Side-chain replacements in an antibody Fv modeled against the enterocin A immunity protein

Target: MKWFAGGSERSVKALELIQNLQNSIEGKSEQKEISQLFQRYQSELESNASSVPFILSRMNVELFEVLTKHKINLSSEQLELLKELQKLSQIRYGY

Starting Fv: VH: EVKLVESGGDLVKPGGSLKLSCAASGFTFSEYYMSWVRQTPDKRLEWVATIGQDSRYTYYPDSVKGRFTISRDNAKNTLYLQMSSLKSEDTAMYYCARFVYDGEAEKNYWGQGTTVTVSS VL: DIELTQSPSSLTVTAGEKVTMSCKSSQSDDEIMKIFSNLTWYQQKPGQPPKLLIYWVDNRASGVPDRFTGSGSGRDFTLTISSVQAEDLAVYYCQNNVQLLLTFGAGTKLELK

Predicted starting complex, target first:
């Protein structure tokens, strides 16, 4: 995946992936913690308060901790969304 | 050219304190996570601390949590490690490092290190 | 905490030989762990800081010769040097970076006869 031309394009893609993940996991008790985590980071992405890679890196640490601590099983669709989100956070800048 | 230059290593007694500095150049320092990694006399590498771009988030292993504080000054392109309650097991070469998080093809960058010796 | 076990602790070989060294992670093989892990190899020569060789399991860093190959999956990873050269004498470390949580193996020392 190539670097986006600017931070707003990456921010838009990140928000899309987060929303799709959040929609796919609603209704489970351990997933409430994940939903609250996503809401906090959605707010940061929308505010443009700091760089998108930094926001995503912090989110990924907390997400990893929640998923592994609670041994949450994800569907194949959810795993693909998570892979896309992780790849997005791995790209630091454009060409 | 990316450069990381550590300073402040010294001989200190157990229970003492020391502050390390790392001067960064050749990249936009404020855009990167920065870390301290130490290499003990037996050549083992141990992660010590990581700090996010705006200093809001810091991360430590249990071995140094509560004793060490990582900080940065983006206006001066400088990373710091404040060490307190030093123990003999803290004796090591301390490296300032920038680890690529995104798998960039460039090298991870390490300084040359500064030596801390904790001895009575 | 994730632990990395490197084996062997040292190797002595003749120039031109193929060398293989291992790094085994204590992390589980589940898909979530695989998604968040970045397995990295470093080369460290005496008096120098570590130098990046391989990142994301099998990607060579810029300027690293083709004789260095990373491979593996799950918890088992391998660094291979297809034809060892004199300048390859070093200690090789694996590192796992799981979202700012960094773990290093104890290293494999490569020597020539």
């Amino acid at each position: 995946m190539k670097w986006f031309a600017g931070g707003s394009e990456r921010s838009v893609k990140a928000l899309e992936l987060i929303q799709n993940l959040q929609n796919s996991i609603e209704g489970k008790s351990e997933q409430k913690e994940i939903s609250q985590l996503f809401q906090r980071y959605q707010s940061e992405l929308e505010s443009n308060a700091s760089s998108v890679p930094f926001i995503l890196s912090r989110m990924n640490v907390e997400l990893f901790e929640v998923l592994t601590k609670h041994k949450i099983n994800l569907s194949s669709e959810q795993l693909e969304l998570l892979k896309e989100l992780q790849k997005l956070s791995q790209i630091r800048y454009g060409y | 050219e990316v450069k990381l230059v550590e300073s402040g290593g010294d001989l200190v007694k157990p229970g003492g304190s020391l502050k390390l500095s790392c001067a960064a150049s050749g990249f936009t320092f404020s855009e990167y996570y920065m870390s301290w990694v130490r290499q003990t006399p037996d050549k083992r590498l141990e992660w010590v601390a990581t700090i996010g771009q705006d200093s809001r988030y810091t991360y430590y292993p249990d071995s140094v949590k509560g004793r060490f504080t990582i900080s940065r000054d983006n206006a001066k392109n400088t990373l710091y490690l404040q060490m307190s309650s030093l123990k003999s097991e803290d004796t090591a070469m301390y490296y300032c490092a920038r680890f690529v998080y995104d798998g960039e093809a460039e090298k991870n960058y390490w300084g040359q290190g500064t030596t801390v010796t904790v001895s009575s | 905490d994730i632990e990395l076990t490197q084996s062997p602790s040292s190797l002595t070989v003749t120039a031109g030989e193929k060398v293989t060294m291992s790094c085994k992670s204590s992390q589980s093989d589940d898909e979530i762990m695989k998604i968040f892990s970045n397995l990295t190899w470093y080369q460290q020569k005496p008096g120098q800081p570590p130098k990046l060789l391989i990142y994301w399991v099998d990607n060579r860093a810029s300027g690293v010769p083709d004789r260095f190959t990373g491979s593996g999956s799950g918890r088992d990873f391998t660094l291979t040097i297809s034809s060892v050269q004199a300048e390859d004498l070093a200690v090789y470390y694996c590192q796992n970076n799981v979202q700012l949580l960094l773990t290093f193996g104890a290293g494999t020392k490569l020597e020539l006869k």

The site is mostly helical, with a hydrophobic patch around target Phe64, Leu67, Leu79 and Leu82 and polar neighbors such as Ser57, Glu65 and Gln90. Antibody residues are marked HC (heavy chain) or LC (light chain) and numbered sequentially along each chain. All structures and binding effects are computed estimates, untested by experiment. Each round modifies the baseline, the best design so far, and is compared with it.

Round 1. LC I35K replaces a CDR-L1 isoleucine that rests against target Leu82, Lys83 and Gln86. The variant is predicted to bind far worse and is dropped. No reliable pose emerges. Lysine probably fits poorly because it brings positive charge beside a leucine and another lysine.

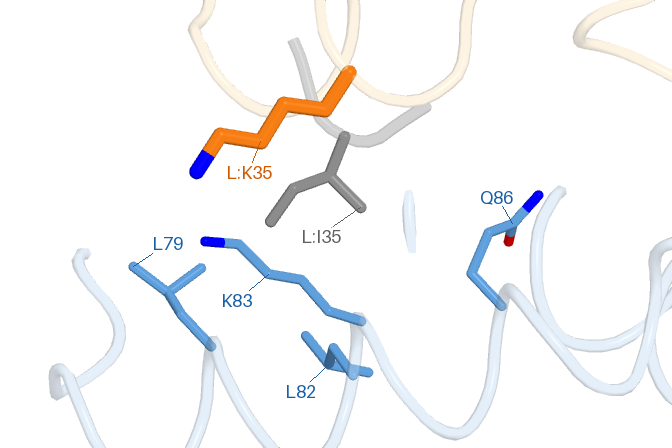
LC I35K near target Leu79, Leu82, Lys83 and Gln86, with the old side chain gray, the new one orange and target residues blue. Only one of the repeated predictions is pictured each time, with dashes for its possible hydrogen bonds; a bond that most other predictions lack is treated as absent in the text.

Round 2. LC E31G removes a CDR-L1 side chain lying against target Leu79. Predicted binding is worse, so the glutamate stays. The model cannot place this variant with confidence. Glycine may both forfeit the contact and loosen the loop.

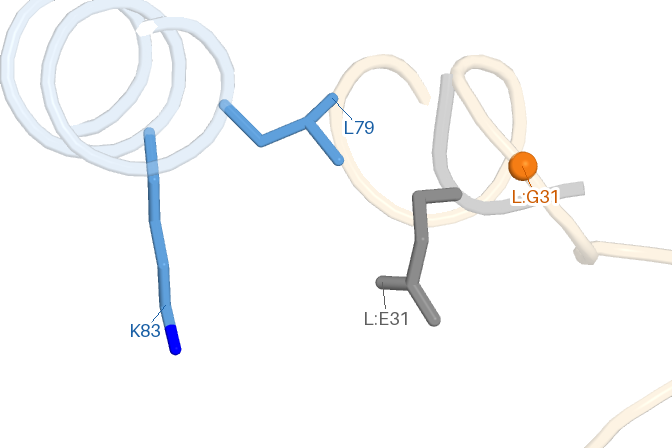
LC E31G with target Leu79 and Lys83.

Round 3. LC N97R changes a CDR-L3 asparagine that has no consistent contact with the target. This design is predicted to bind better and becomes the baseline. The arginine makes no lasting contact either, so the contacts leave the gain unexplained.

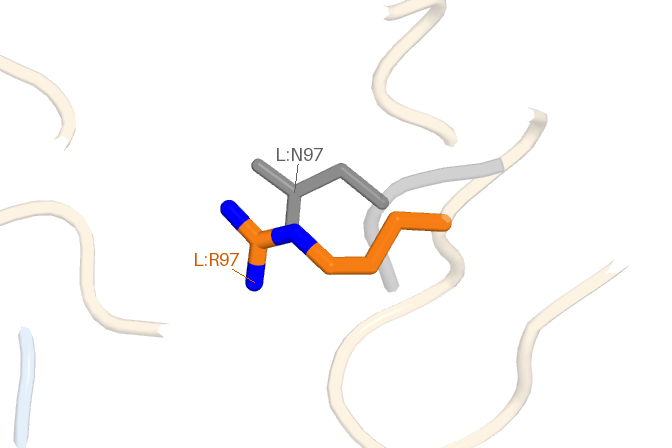
LC N97R, with no target residue near enough to draw.

Round 4. LC Q99G removes a CDR-L3 glutamine that leans on target Phe64. Predicted binding is about the same, and the baseline stands. Glycine only grazes target Phe64 and Glu65, suggesting that the glutamine's packing contributes little.

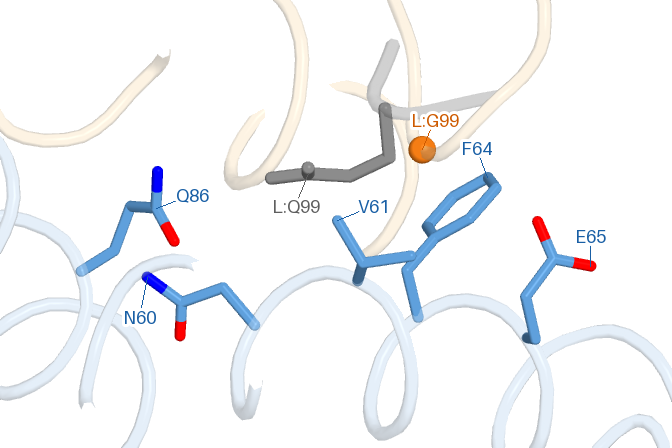
LC Q99G with target Asn60, Val61, Phe64, Glu65 and Gln86.

Round 5. LC M33Y puts an aromatic ring in place of a CDR-L1 methionine touching target Phe64. The design is predicted to bind worse and is set aside. Tyrosine keeps that contact and reaches target Thr68, but the pose shifts. HC Glu31 leaves target Phe54, and HC Tyr59 loses its hydrogen bond to target Glu65. The rigid ring may be harder to accommodate than flexible methionine.

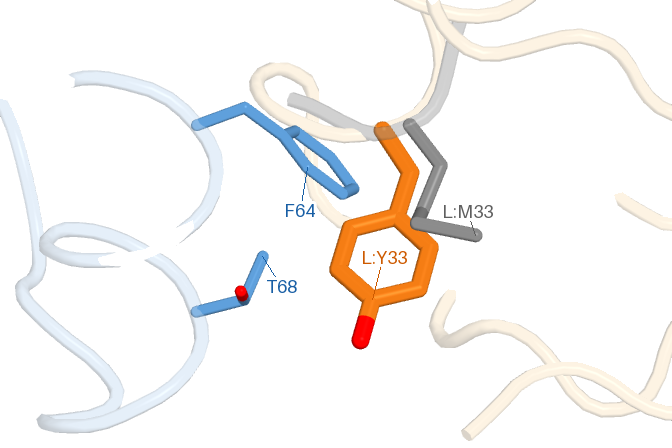
LC M33Y with target Phe64 and Thr68.

Round 6. HC Y101D replaces a CDR-H3 tyrosine that, in the baseline, only brushes target Ser57, Ser89 and Gln90. The model predicts better binding, and the replacement is carried forward. Aspartate makes just faint contact with target Ser89 and Gln90. A small polar residue may suit these polar neighbors, though no new interaction accounts for the gain.

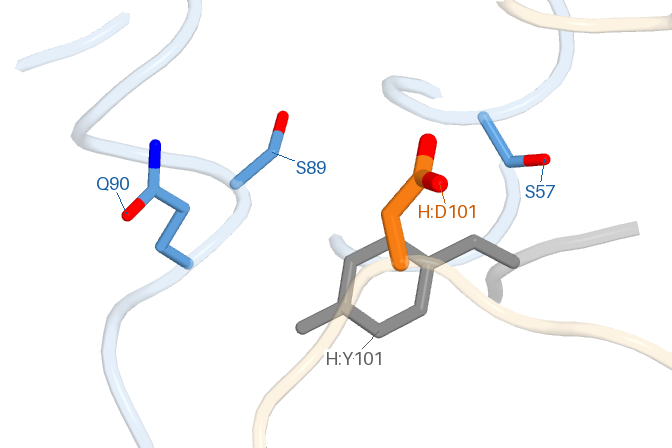
HC Y101D with target Ser57, Ser89 and Gln90.

Round 7. HC Q53E charges a CDR-H2 position whose glutamine hydrogen-bonds to target Ser57 and lies against Arg58. The variant is predicted to bind worse, so glutamine remains. In a shifted pose, glutamate hydrogen-bonds to target Ser51 instead. HC Glu31 gains a salt bridge to target Arg92, and HC Tyr32 and Tyr33 gain packing, but LC Leu100 leaves target Val61. Glutamate lacks the amide's hydrogen-bond donor, which may help hold the original arrangement.

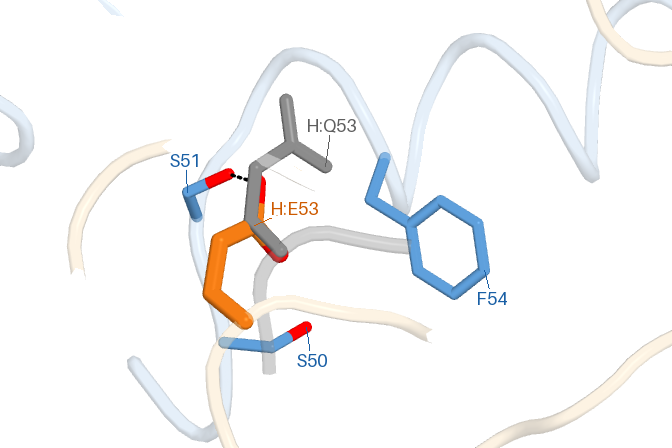
HC Q53E with target Ser50, Ser51 and Phe54, the old binder overlaid on the new pose.

Round 8. HC Q53E is paired with LC N59T in CDR-L2. The glutamine contacts target Ser57 and Arg58, while the asparagine has no regular partner on the target. Together they are predicted to bind worse, and neither is kept. The threonine stays clear, and the pose moves again: glutamate bonds to target Ser51, and HC Tyr57 gains a hydrogen bond to target Glu44. HC Glu53, HC Tyr33 and HC Tyr57 all meet target Phe54. The resemblance to round 7 implicates the glutamate.

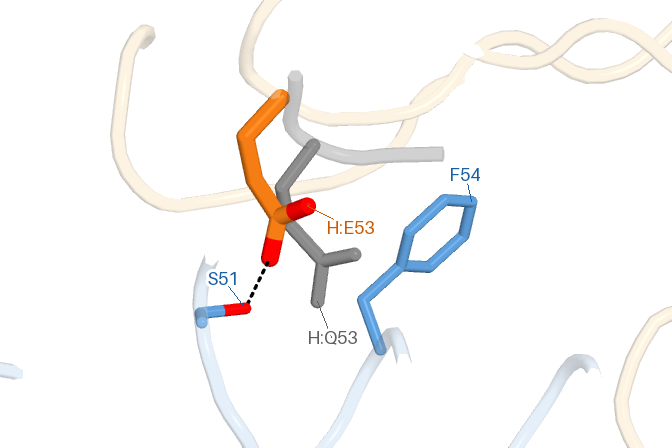
HC Q53E with target Ser51 and Phe54, the old binder superposed on the new pose.

Round 9. LC I35S shortens the isoleucine, which now sits against target Leu79, Leu82, Lys83 and Gln86. Predicted binding is far worse, and the baseline holds. Serine scarcely reaches target Leu82 and Gln86. Since both a long charged residue and a small polar one fare badly, this position appears to need hydrophobic bulk.

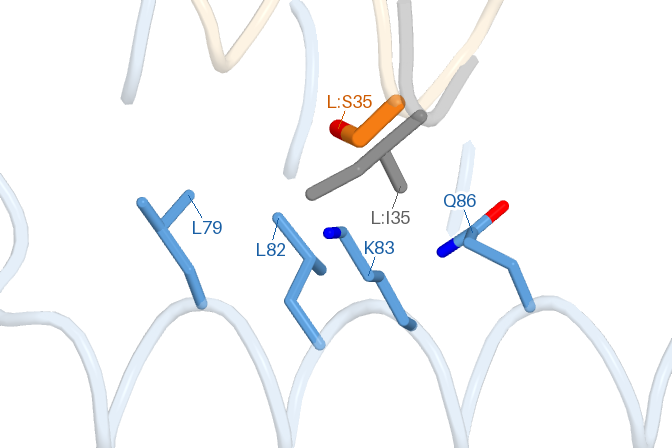
LC I35S with target Leu79, Leu82, Lys83 and Gln86.

Round 10. LC Y55L and LC W56Y change a framework tyrosine with no stable target contact and a CDR-L2 tryptophan resting on target Gln90. The pair is predicted to bind better, and both enter the baseline. LC Leu55 stays off the target, while LC Tyr56 preserves the Gln90 contact. The smaller side chains may fit more easily, but the contacts show no clear cause, and neither replacement can be credited alone.

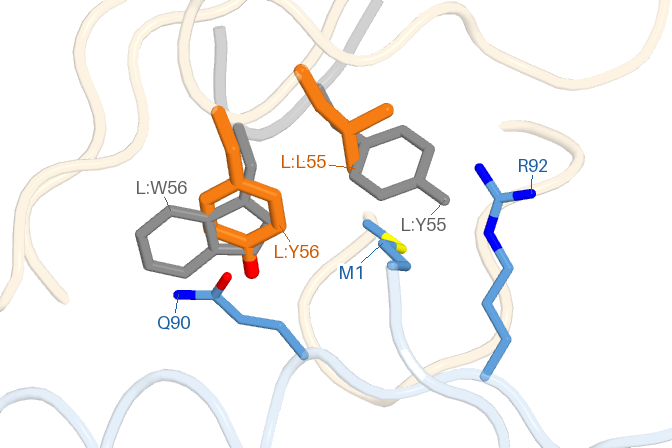
LC W56Y and LC Y55L with target Met1, Gln90 and Arg92.

Round 11. LC N59T is made alone, at an asparagine that still does not engage the target. Predicted binding is essentially unchanged, and the replacement is not adopted. Threonine finds no partner either, consistent with a position outside the working interface.

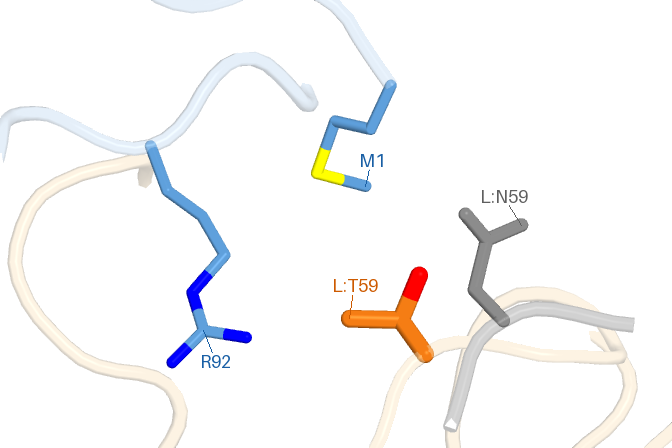
LC N59T with target Met1 and Arg92.

Round 12. HC E104L replaces a CDR-H3 glutamate that has no persistent target contact in the baseline. The variant is predicted to bind about as well, so glutamate stays. Leucine settles against target Pro53, Phe54 and Ser57, yet this added packing brings no evident benefit.

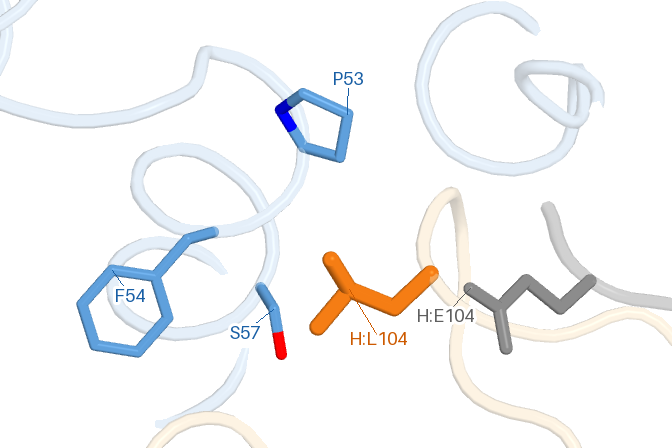
HC E104L with target Pro53, Phe54 and Ser57, the old binder overlaid on the new pose.

Round 13. HC E104L is combined with LC L100A. The glutamate is unengaged, whereas the CDR-L3 leucine covers target Val61. The combination is predicted to bind worse and is discarded. HC Leu104 now only skims target Tyr93, alanine loses Val61, and LC Ile35 slips off target Leu79. Because HC E104L alone is neutral, the lost LC leucine packing is the likelier cause.

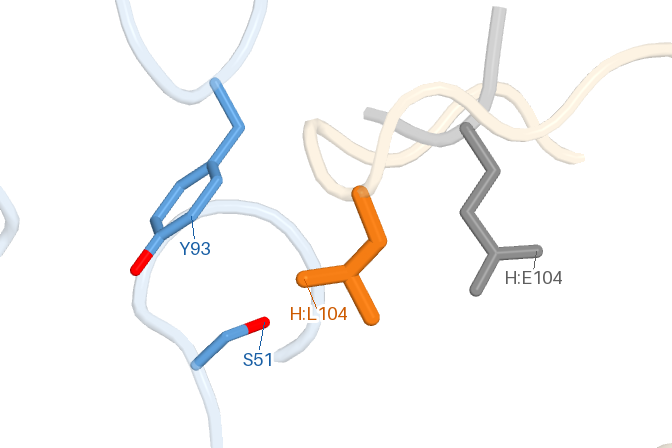
HC E104L with target Ser51 and Tyr93, the old binder superposed on the new pose.

Round 14. HC Q53E is joined by LC Y56W. The glutamine touches target Phe54 and Arg58 and hydrogen-bonds to Ser57, while the tyrosine rests on target Gln90. The model predicts far worse binding, and both are rejected. The pose shifts, taking glutamate to target Ser51 and tryptophan to target Gln86. Despite new HC tyrosine packing on target Phe54 and Arg58, HC Arg56 loses its salt bridge to target Glu62, HC Tyr57 leaves target Val61, and HC Glu31 leaves target Phe54. Glutamate probably drives the shift, but the tryptophan's share is unresolved.

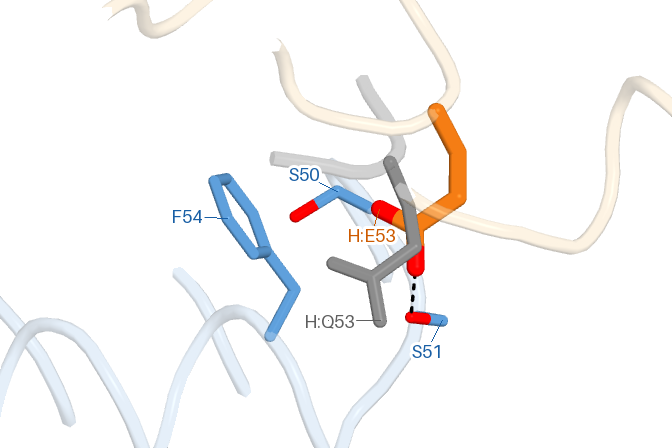
HC Q53E with target Ser50, Ser51 and Phe54, the old binder laid over the new pose.

Round 15. HC Q53E and LC N59T are applied to the current baseline, where the glutamine engages target Phe54, Ser57 and Arg58 and the asparagine is free. This variant is predicted to bind far worse and is not retained. Glutamate only brushes target Ser51 and Phe54, and threonine remains unengaged. The displaced HC gains tyrosine packing on target Phe54 and Arg58 but suffers the same losses as in round 14. With LC N59T neutral alone, the glutamate is the probable cause.

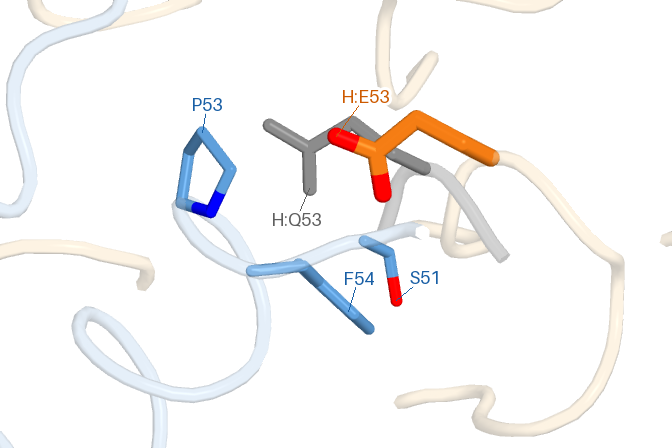
HC Q53E with target Ser51, Pro53 and Phe54, the old binder overlaid on the new pose.

Round 16. HC V100S and LC Y56W replace a CDR-H3 valine with no sustained target contact and the tyrosine on target Gln90. Predicted binding is worse, leaving the baseline in place. Serine does not engage the target, while tryptophan touches both target Gln86 and Gln90. The valine may support its loop, or the larger ring may fit poorly, but these effects cannot be separated.

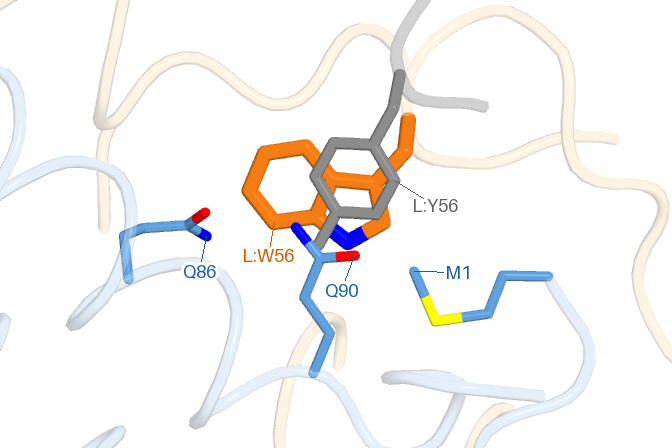
LC Y56W with target Met1, Gln86 and Gln90.

The best design overall is the round 10 baseline, carrying HC Y101D and LC Y55L, W56Y and N97R. It is predicted to bind far better than the starting Fv, with moderate confidence in the modeled interface.

Final Fv: VH: EVKLVESGGDLVKPGGSLKLSCAASGFTFSEYYMSWVRQTPDKRLEWVATIGQDSRYTYYPDSVKGRFTISRDNAKNTLYLQMSSLKSEDTAMYYCARFVDDGEAEKNYWGQGTTVTVSS VL: DIELTQSPSSLTVTAGEKVTMSCKSSQSDDEIMKIFSNLTWYQQKPGQPPKLLILYVDNRASGVPDRFTGSGSGRDFTLTISSVQAEDLAVYYCQNRVQLLLTFGAGTKLELK

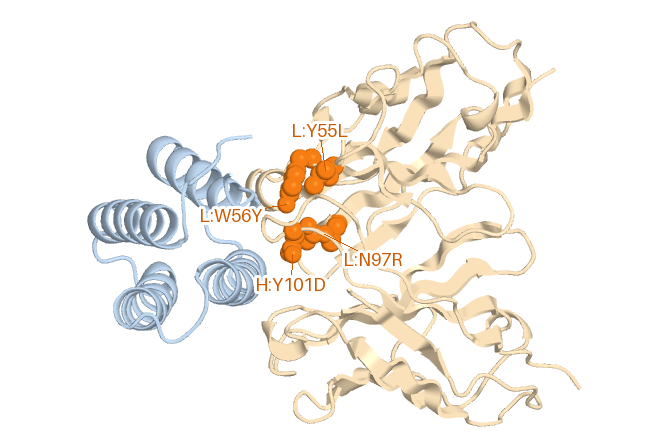
The final complex, with the target pale blue, the binder pale orange and side chains that differ from the start as orange spheres.

The predictions favor hydrophobic coverage of the target's helical patch. LC Ile35 supplies bulk against target Leu79 and Leu82, and flexible LC Met33 meets target Phe64. LC Ile32 and LC Phe36 also cover this patch, though neither is varied here. LC Glu31 is worth keeping against target Leu79, as is probably LC Leu100 against target Val61.

On the polar side, the models favor neutral HC Gln53 at target Ser57, in a pose that preserves the salt bridge from HC Arg56 to target Glu62 and the hydrogen bond from HC Tyr59 to target Glu65. They also prefer HC Asp101, LC Arg97, and LC Leu55 paired with LC Tyr56, for reasons the contacts leave open.

The predictions argue against lysine or serine at LC 35, glycine at LC 31, tyrosine at LC 33 and glutamate at HC 53. New contacts gained by shifting the pose do not make up for those lost in any of these rounds.